Student: A tyrosine beside a methionine on one helix marks this site on bacterial General stress protein 26. A 63-residue minibinder lies against it.

Target: MDQTTALRLSRELIAAVPAAYLTTINAGVDFPETRAMLNLRNPALYPGLAAVFAGFGDDLGTYFSTNTSSPKVGQVTADPRACVYYCQPSDWHGLTLQGRLELVEDPALKAALWQPGWEMYYPAGVGDPDYALLRFRPVRAKFYHQLSVCTMDLAEHSA

Starting binder: SEEERKERKREAGEEALKELQEELKEAKKKAKKKGNSKELKKKIKFLKLLLIPVRIFIANLDN

In silico complex, binder last:
């Protein structure tokens, strides 16, 4: 499977699934920790974000909304290395992305990623101190479909 | 306190989940009574999809 085909199938998989699975390093116990995250690249769930991701091209990076008060934000601050996994088990699709997380502090970017209805999650709105935004920047991907595997080194997206 | 704010968020998430589950239950009941139209199939599929973000939010309060 060539890299162009693997990148296309990777974007199709990401767009098709309702969750991303984020692994962070829990430095306090020196083990990785994984949980489900909102898949902001899913156009059925987040049609208002299409413009944000339209310019990403072959960059498979994403954002995650979360709670400042959650343990994962402290973990990212201590060690930014992360893995993001997307899968469709019924079709034997999987995509592992390796890279780094950073806490987004730019208020304009946090506002751009804000979705209607998130007042349920963050009652004070986009300015809620518990609203945290993480940026994931992958540097390597491994895609599998059926029994085929493709490993890809990814260009870093500096902006 | 932080624990009290977290508990209020959990309760809000659980209430939202209950409302979505009731909407889904009513849509399925209507499909059995009146036939499962194209519009009703889409609504049921979308309501099932919407449950996932709410469950993730609740779980992520401690994660």
């Amino acid at each position: 499977m060539d890299q162009t085909t693997a990148l296309r199938l990777s974007r199709e998989l990401i767009a098709a699934v309702p969750a991303a699975y984020l692994t962070t390093i829990n430095a306090g116990v020196d083990f990785p920790e994984t949980r489900a995250m909102l898949n902001l690249r899913n156009p059925a769930l987040y049609p208002g974000l299409a413009a944000v991701f339209a310019g990403f091209g072959d960059d498979l990076g994403t954002y995650f909304s979360t709670n400042t008060s959650s343990p994962k934000v402290g973990q990212v601050t201590a060690d930014p290395r992360a893995c993001v996994y997307y899968c469709q088990p019924s079709d034997w699709h999987g995509l592992t992305l390796q890279g780094r997380l950073e806490l987004v502090e730019d208020p304009a970017l946090k506002a751009a990623l804000w979705q209607p209805g998130w007042e349920m999650y963050y009652p004070a709105g986009v300015g809620d101190p518990d609203y945290a935004l993480l940026r994931f920047r992958p540097v390597r991907a491994k895609f599998y479909h059926q029994l085929s595997v493709c490993t890809m080194d990814l260009a870093e997206h500096s902006a | 306190s932080e624990e009290e704010r977290k508990e209020r968020k959990r309760e809000a998430g659980e209430e939202a989940l209950k409302e979505l589950q009731e909407e889904l239950k009513e849509a399925k009941k209507k499909a059995k009574k009146k036939g499962n139209s194209k519009e009703l199939k889409k609504k049921i599929k979308f309501l099932k999809l919407l449950l996932i973000p709410v469950r993730i939010f609740i779980a992520n309060l401690d994660n």

Tutor: The structures and effects we discuss are a model's predictions, plausible but untested. Initially, the binder's first helix meets the target's Met120, Tyr121 and Asp130, while its second covers Pro18, Ala36 to Leu38, Leu45 and Tyr121.

Student: Does L49Q/I52V/V54A improve predicted binding?

Tutor: No, it makes it worse. Binder Leu49 rests on target Leu45, which glutamine only grazes. Val52 keeps target Pro18, and position 54 remains peripheral. Binder Pro53 also loses Leu45, and binder Asn60 its hydrogen bond to the target backbone, so looser seating may be responsible.

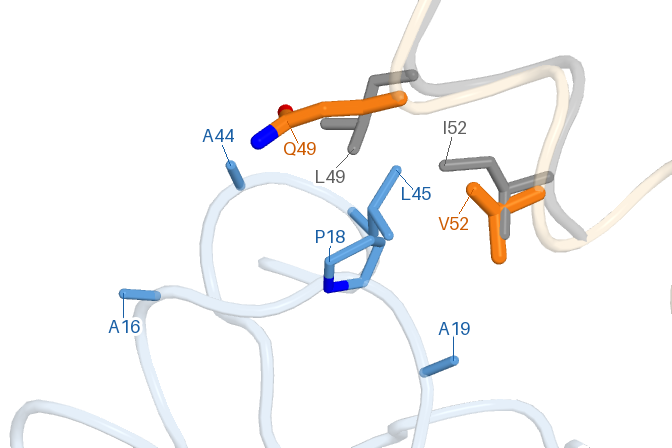
L49Q and I52V near target Pro18 and Leu45, with old side chains gray, new ones orange and target residues blue. Here and below, any dashes link polar atoms that lie close in one sampled model; some don't hold up in repeat predictions, and the text doesn't count them.

Student: Is predicted binding preserved with E3Q/R5M/L61I?

Tutor: Preserved and greatly improved, making this the running best. Binder Met5 lies against target Asp130, where arginine had no steady contact. Position 3 stays free, and Ile61, like leucine, merely brushes target Asn67. Methionine's packing may help, but no replacement is isolated.

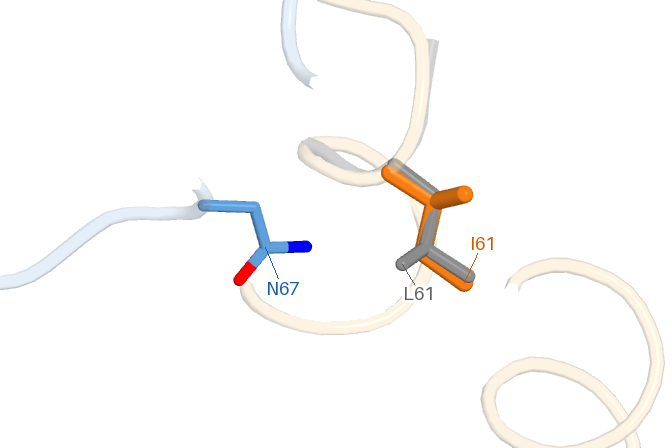
L61I beside target Asn67.

Student: Is predicted binding enhanced by A12F/I52V/D62I?

Tutor: No, greatly diminished. Binder Phe12 packs against target Met120, which alanine only skimmed, Val52 keeps target Pro18, and position 62 still grazes target Pro71. These contacts don't explain the drop.

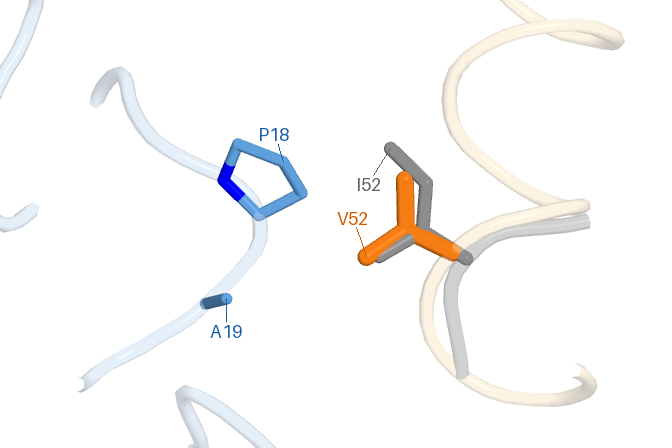
I52V beside target Pro18 and Ala19.

Student: Is predicted binding gained or reduced with M5H/F46H?

Tutor: Reduced. Binder His5 loses methionine's contact with target Asp130, and binder Glu2 leaves target Ser69. Position 46 brushes target Ala44 either way. Perhaps a flexible chain fits position 5 better than a ring.

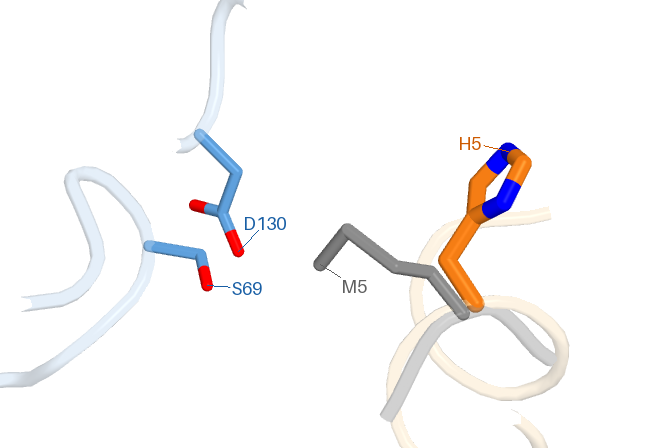
M5H near target Ser69 and Asp130.

Student: Is L50V/F57Q predicted to bind more strongly than the running best?

Tutor: No, equivalently. Binder position 50 stays marginal, while Gln57 keeps phenylalanine's contact with target Tyr121 and adds Leu38. An aromatic ring seems optional there.

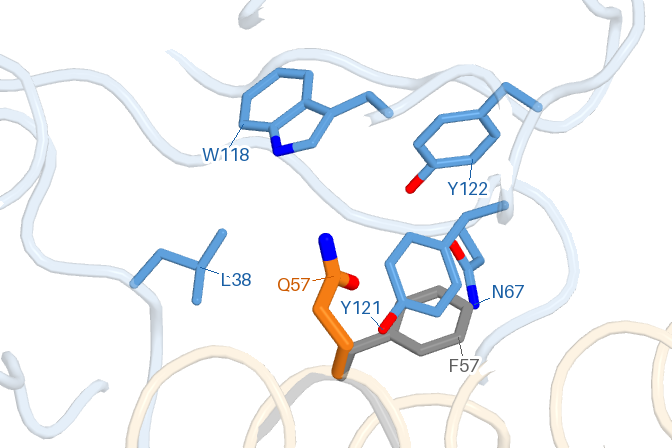
F57Q among target Leu38, Tyr121 and Tyr122.

Student: Does A16H/P53T improve predicted binding?

Tutor: Yes, and it becomes the running best. Binder His16 keeps alanine's contact with target Met120 and hydrogen-bonds to Tyr121. Thr53 reaches target Leu38 as well as Leu45, and restores the backbone NH that proline lacks, possibly steadying the helix. Binder Lys9 trades its bond to the target's Tyr121 backbone for one to Asn67, and packs on Tyr122. Either replacement could be responsible.

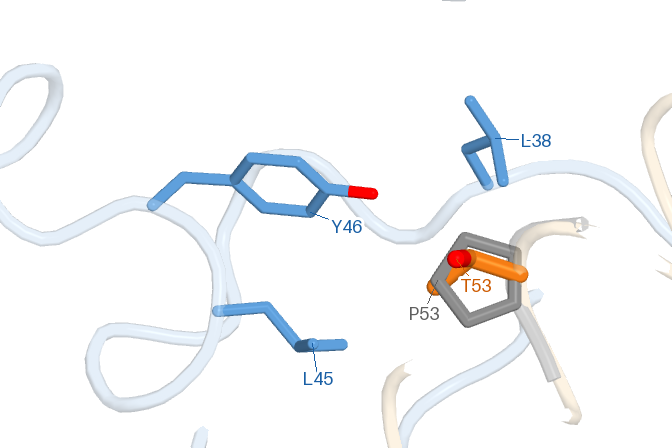
P53T among target Leu38, Leu45 and Tyr46.

Student: On this new background, is predicted binding preserved with L49Q/I52V/V54A?

Tutor: Yes, essentially. Binder Gln49 now retains leucine's packing on target Pro18 and Leu45, and hydrogen-bonds to the target's Asn42 and Ala16 backbone. That may offset binder His16 losing its bond. The same replacements can evidently fare differently in different surroundings.

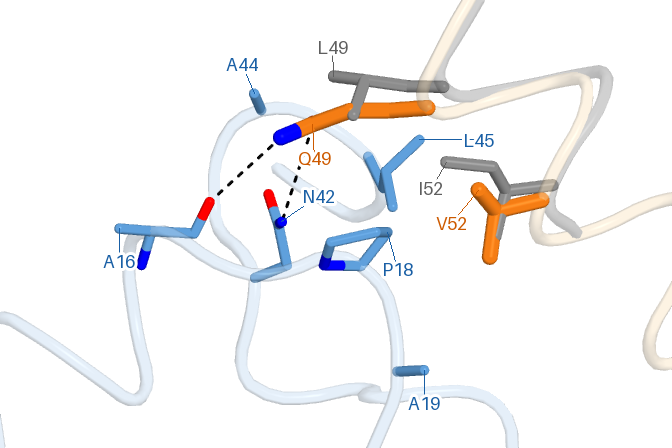
L49Q and I52V near target Ala16, Pro18, Asn42 and Leu45.

Student: Is predicted binding enhanced by K6R/L49Q/F57Q?

Tutor: No, essentially unaltered. Binder Arg6 keeps lysine's bond to the target's Ser69 backbone. Gln49 again bonds to target Ala16, while Gln57 holds target Tyr121 but loses Tyr122. Gains and losses apparently cancel.

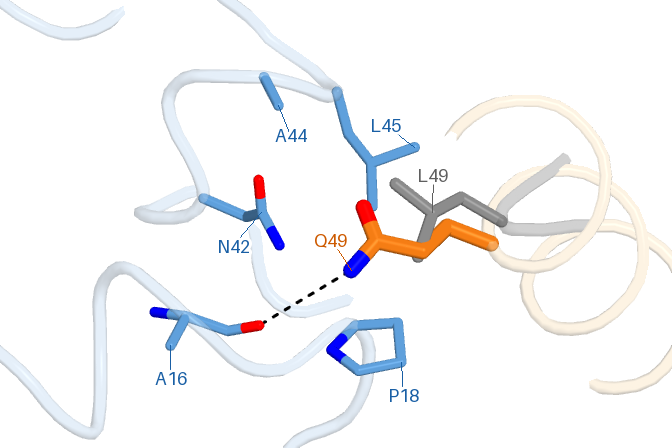
L49Q near target Ala16, Pro18 and Leu45.

Student: Is predicted binding gained or reduced with L50S/I52F?

Tutor: Reduced. Binder Ser50 gives up a faint contact with target Leu45. Phe52 adds target Ala19 to Pro18, but binder Ile56 loses Ala19 and binder Phe46 loses Leu45. The larger ring may displace its neighbours, though serine could contribute.

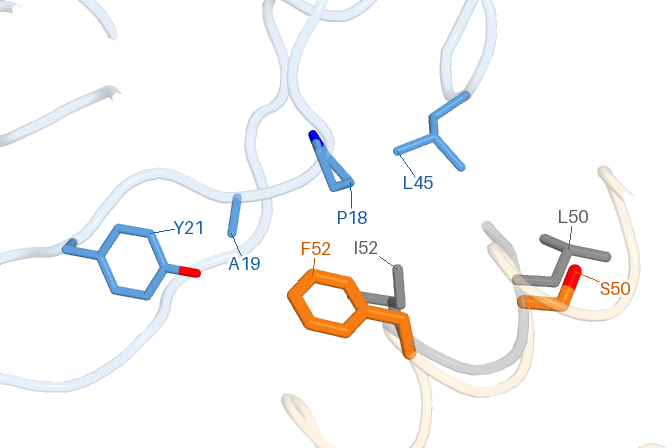
I52F and L50S near target Pro18, Ala19 and Leu45.

Student: Is L50K/F57Q a stronger predicted binder than the running best?

Tutor: No, equivalent. Binder Lys50 skims target Leu45 as leucine did, so this edge seems to tolerate charge. Gln57 exchanges target Tyr122 for Leu38 and keeps Tyr121.

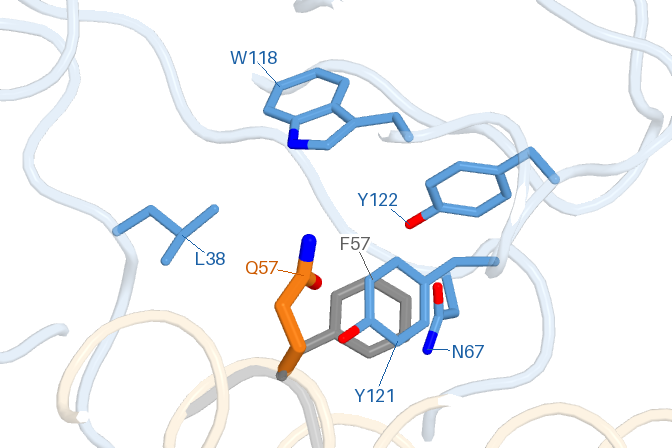
F57Q among target Leu38, Tyr121 and Tyr122.

Student: Does F46L/I52V improve predicted binding?

Tutor: No, it's roughly neutral. Binder Leu46 has less contact with target Leu45 than phenylalanine had, but binder Leu50 now packs there, perhaps compensating. Val52 keeps target Pro18.

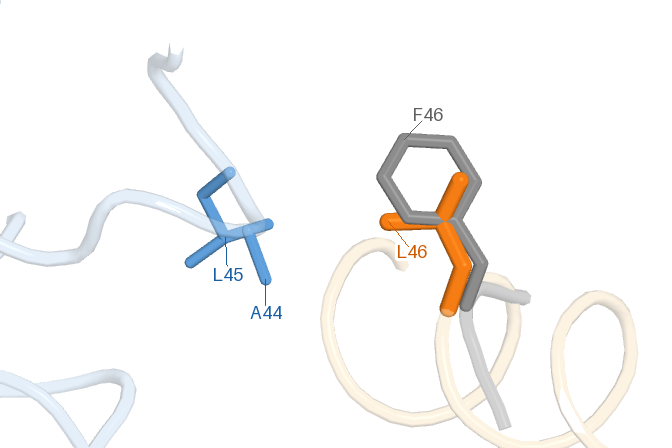
F46L near target Ala44 and Leu45.

Student: Is predicted binding preserved with A31L/I52V?

Tutor: Yes, essentially. Binder position 31 lies away from the interface, and valine covers target Pro18 as isoleucine does. This suggests that valine was not the main trouble in the earlier weaker designs.

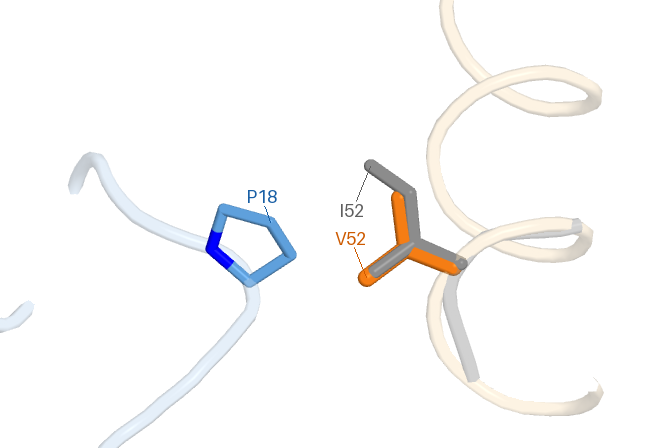
I52V against target Pro18.

Student: Is predicted binding enhanced by R8L/L49F?

Tutor: No, essentially unaltered. Binder Leu8 loses arginine's contact with target Pro123, while Phe49 covers target Pro18 and Leu45 like leucine. Binder Lys9 switches its hydrogen bond from target Asn67 back to Tyr121, with no evident net cost.

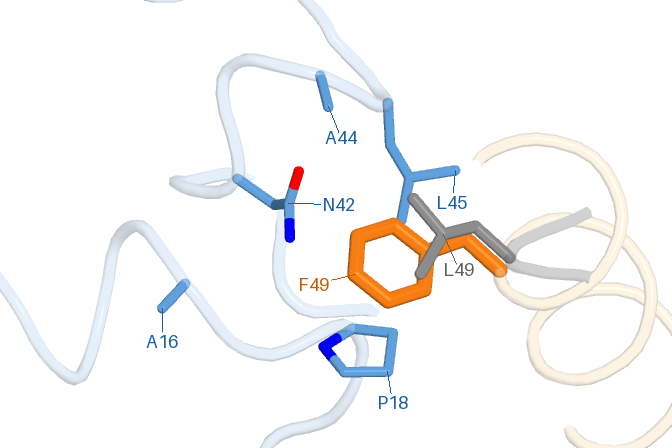
L49F near target Pro18 and Leu45.

Student: Is predicted binding gained or reduced with L49Y/N60I?

Tutor: Neither; it's unchanged. Binder Tyr49 keeps the packing and bonds to the target's Ala16 backbone. Ile60 sacrifices asparagine's hydrogen bonds to target Ala36 and Lys72 but packs against Thr66. The new contacts may make up for the old.

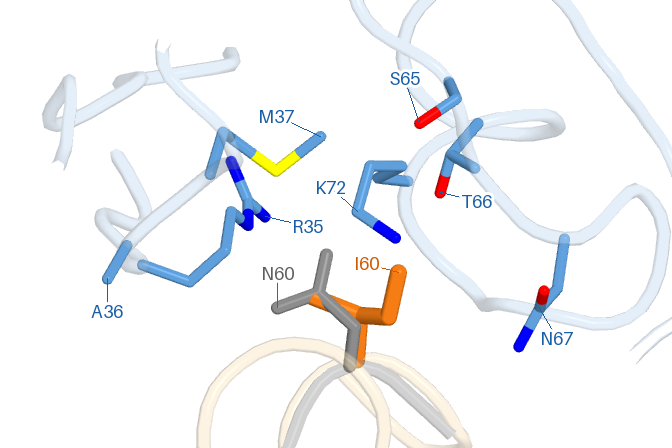
N60I among target Ala36, Thr66 and Lys72.

Student: Is A12D/G13D/F46H predicted to bind more strongly than the running best?

Tutor: No, far more weakly. Binder Asp12 loses alanine's light contact with target Met120 and Tyr121, Asp13 only grazes Tyr121, and His46 leaves target Leu45. Binder Glu2, Met5 and Lys6 also lose packing. Carboxylates are costly to strip of water, so placing them beside this largely nonpolar patch may unseat the first helix, although His46 could share the blame.

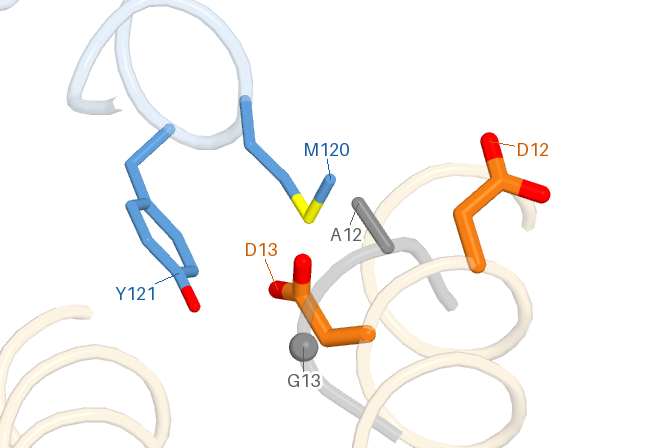
A12D and G13D facing target Met120 and Tyr121.

Student: Does E2V/M5E/H16I improve predicted binding?

Tutor: No, it makes it worse. Binder Val2 barely reaches target Ser69, where glutamate packed. Glu5 loses target Asp130, possibly through charge repulsion. Ile16 keeps target Met120 but cannot hydrogen-bond to Tyr121. Neutral designs also lose that bond, so it is probably not the whole explanation.

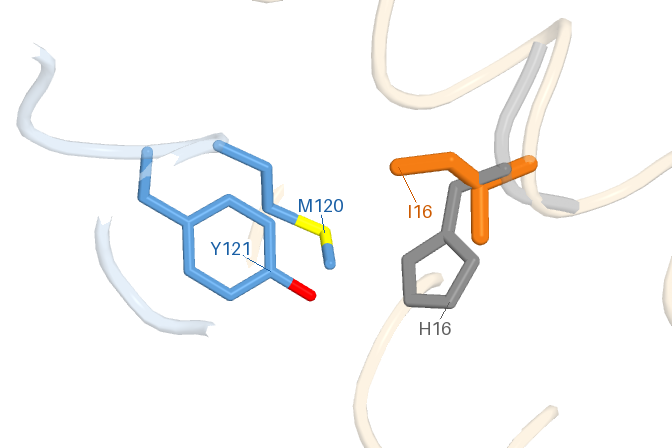
H16I beside target Met120 and Tyr121.

Student: Is predicted binding preserved with R8V/I52M/N63W?

Tutor: No, it's reduced. Binder Val8 loses target Pro123, and Met52 keeps target Pro18. Trp63 retains asparagine's contacts and adds a bond to the target's Thr34 backbone. Binder Ile56 loses target Ala19, as with Phe52, hinting that longer chains at 52 disturb it. However, the neutral L49Y/N60I loses that contact too, so the cause is uncertain.

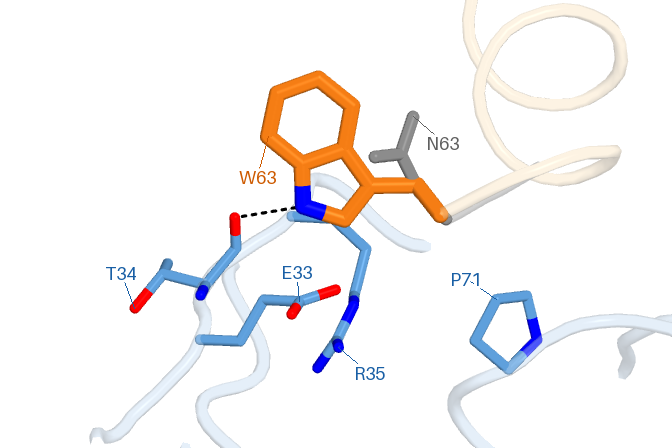
N63W near target Thr34 and Arg35.

Student: Is predicted binding enhanced by E2L/L49Q/F57Q?

Tutor: No, essentially unaltered. Binder Leu2 loosens contact with target Ser69, Gln49 adds its bond to target Ala16, and Gln57 keeps target Tyr121 without Tyr122. Glutamate at position 2 looks dispensable.

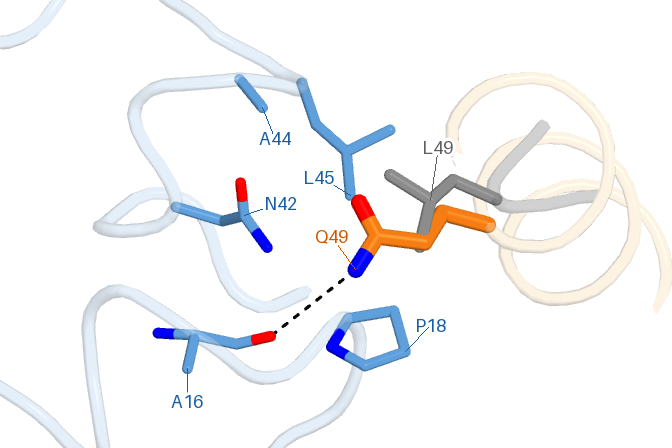
L49Q near target Ala16, Pro18 and Leu45.

Student: Is predicted binding gained or reduced with E2A/K6R/K9R?

Tutor: Reduced. Binder Ala2 leaves target Ser69, while Arg6 adds a bond to it. Arg9 forms salt bridges with target Asp128 and Asp130 and bonds to Tyr121, but loses lysine's contacts with Asn67 and Tyr122. Binder Met5 loses Asp130, perhaps displaced by arginine. Extra salt bridges do not guarantee a better design.

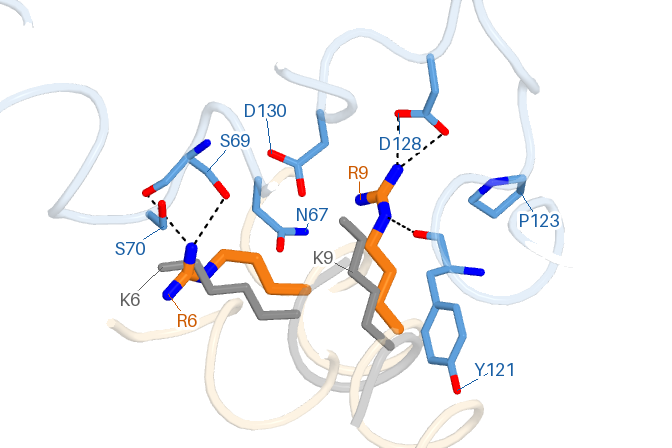
K6R and K9R near target Ser69, Asp128 and Asp130.

Student: Which design is best overall?

Tutor: The one carrying E3Q/R5M/L61I and A16H/P53T. It is predicted to bind far better than the start, with a confidently modelled interface.

Final binder: SEQEMKERKREAGEEHLKELQEELKEAKKKAKKKGNSKELKKKIKFLKLLLITVRIFIANIDN

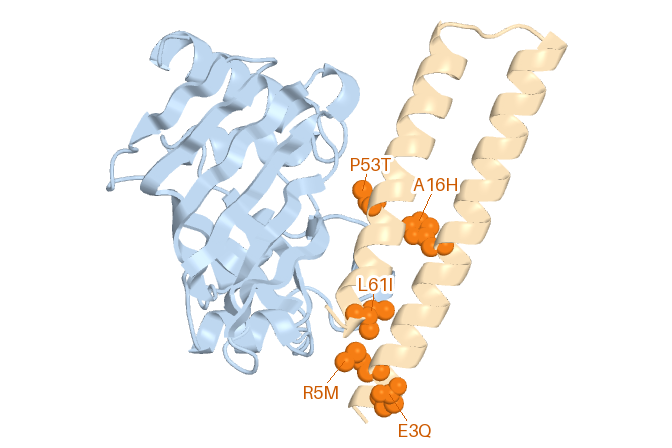
The final complex, with the target pale blue, the binder pale orange and changed side chains as orange spheres.

Student: What does this target want from a binder?

Tutor: On the binder's first helix, the predictions favor methionine at 5 and lysine at 9 against target Asp130, lysine or arginine at 6 for target Ser69, and histidine at 16 against target Met120 and Tyr121. Every design that loses Met5's packing fares worse, though always with other changes present.

On the second helix, they favor covering the target's nonpolar surface: isoleucine or valine at 52 on Pro18, threonine at 53 on Leu38 and Leu45, and isoleucine at 56, never varied, on Ala19 and Ala36 to Leu38. Position 49 accepts leucine, aromatic rings or, in the improved background, glutamine. Position 57 accepts phenylalanine or glutamine, and 60 asparagine or isoleucine.

The predictions argue against bulk or charge at binder positions 12 and 13, longer side chains at 52, histidine at 46 and arginine at 9. Each warning is an inference from replacements made together.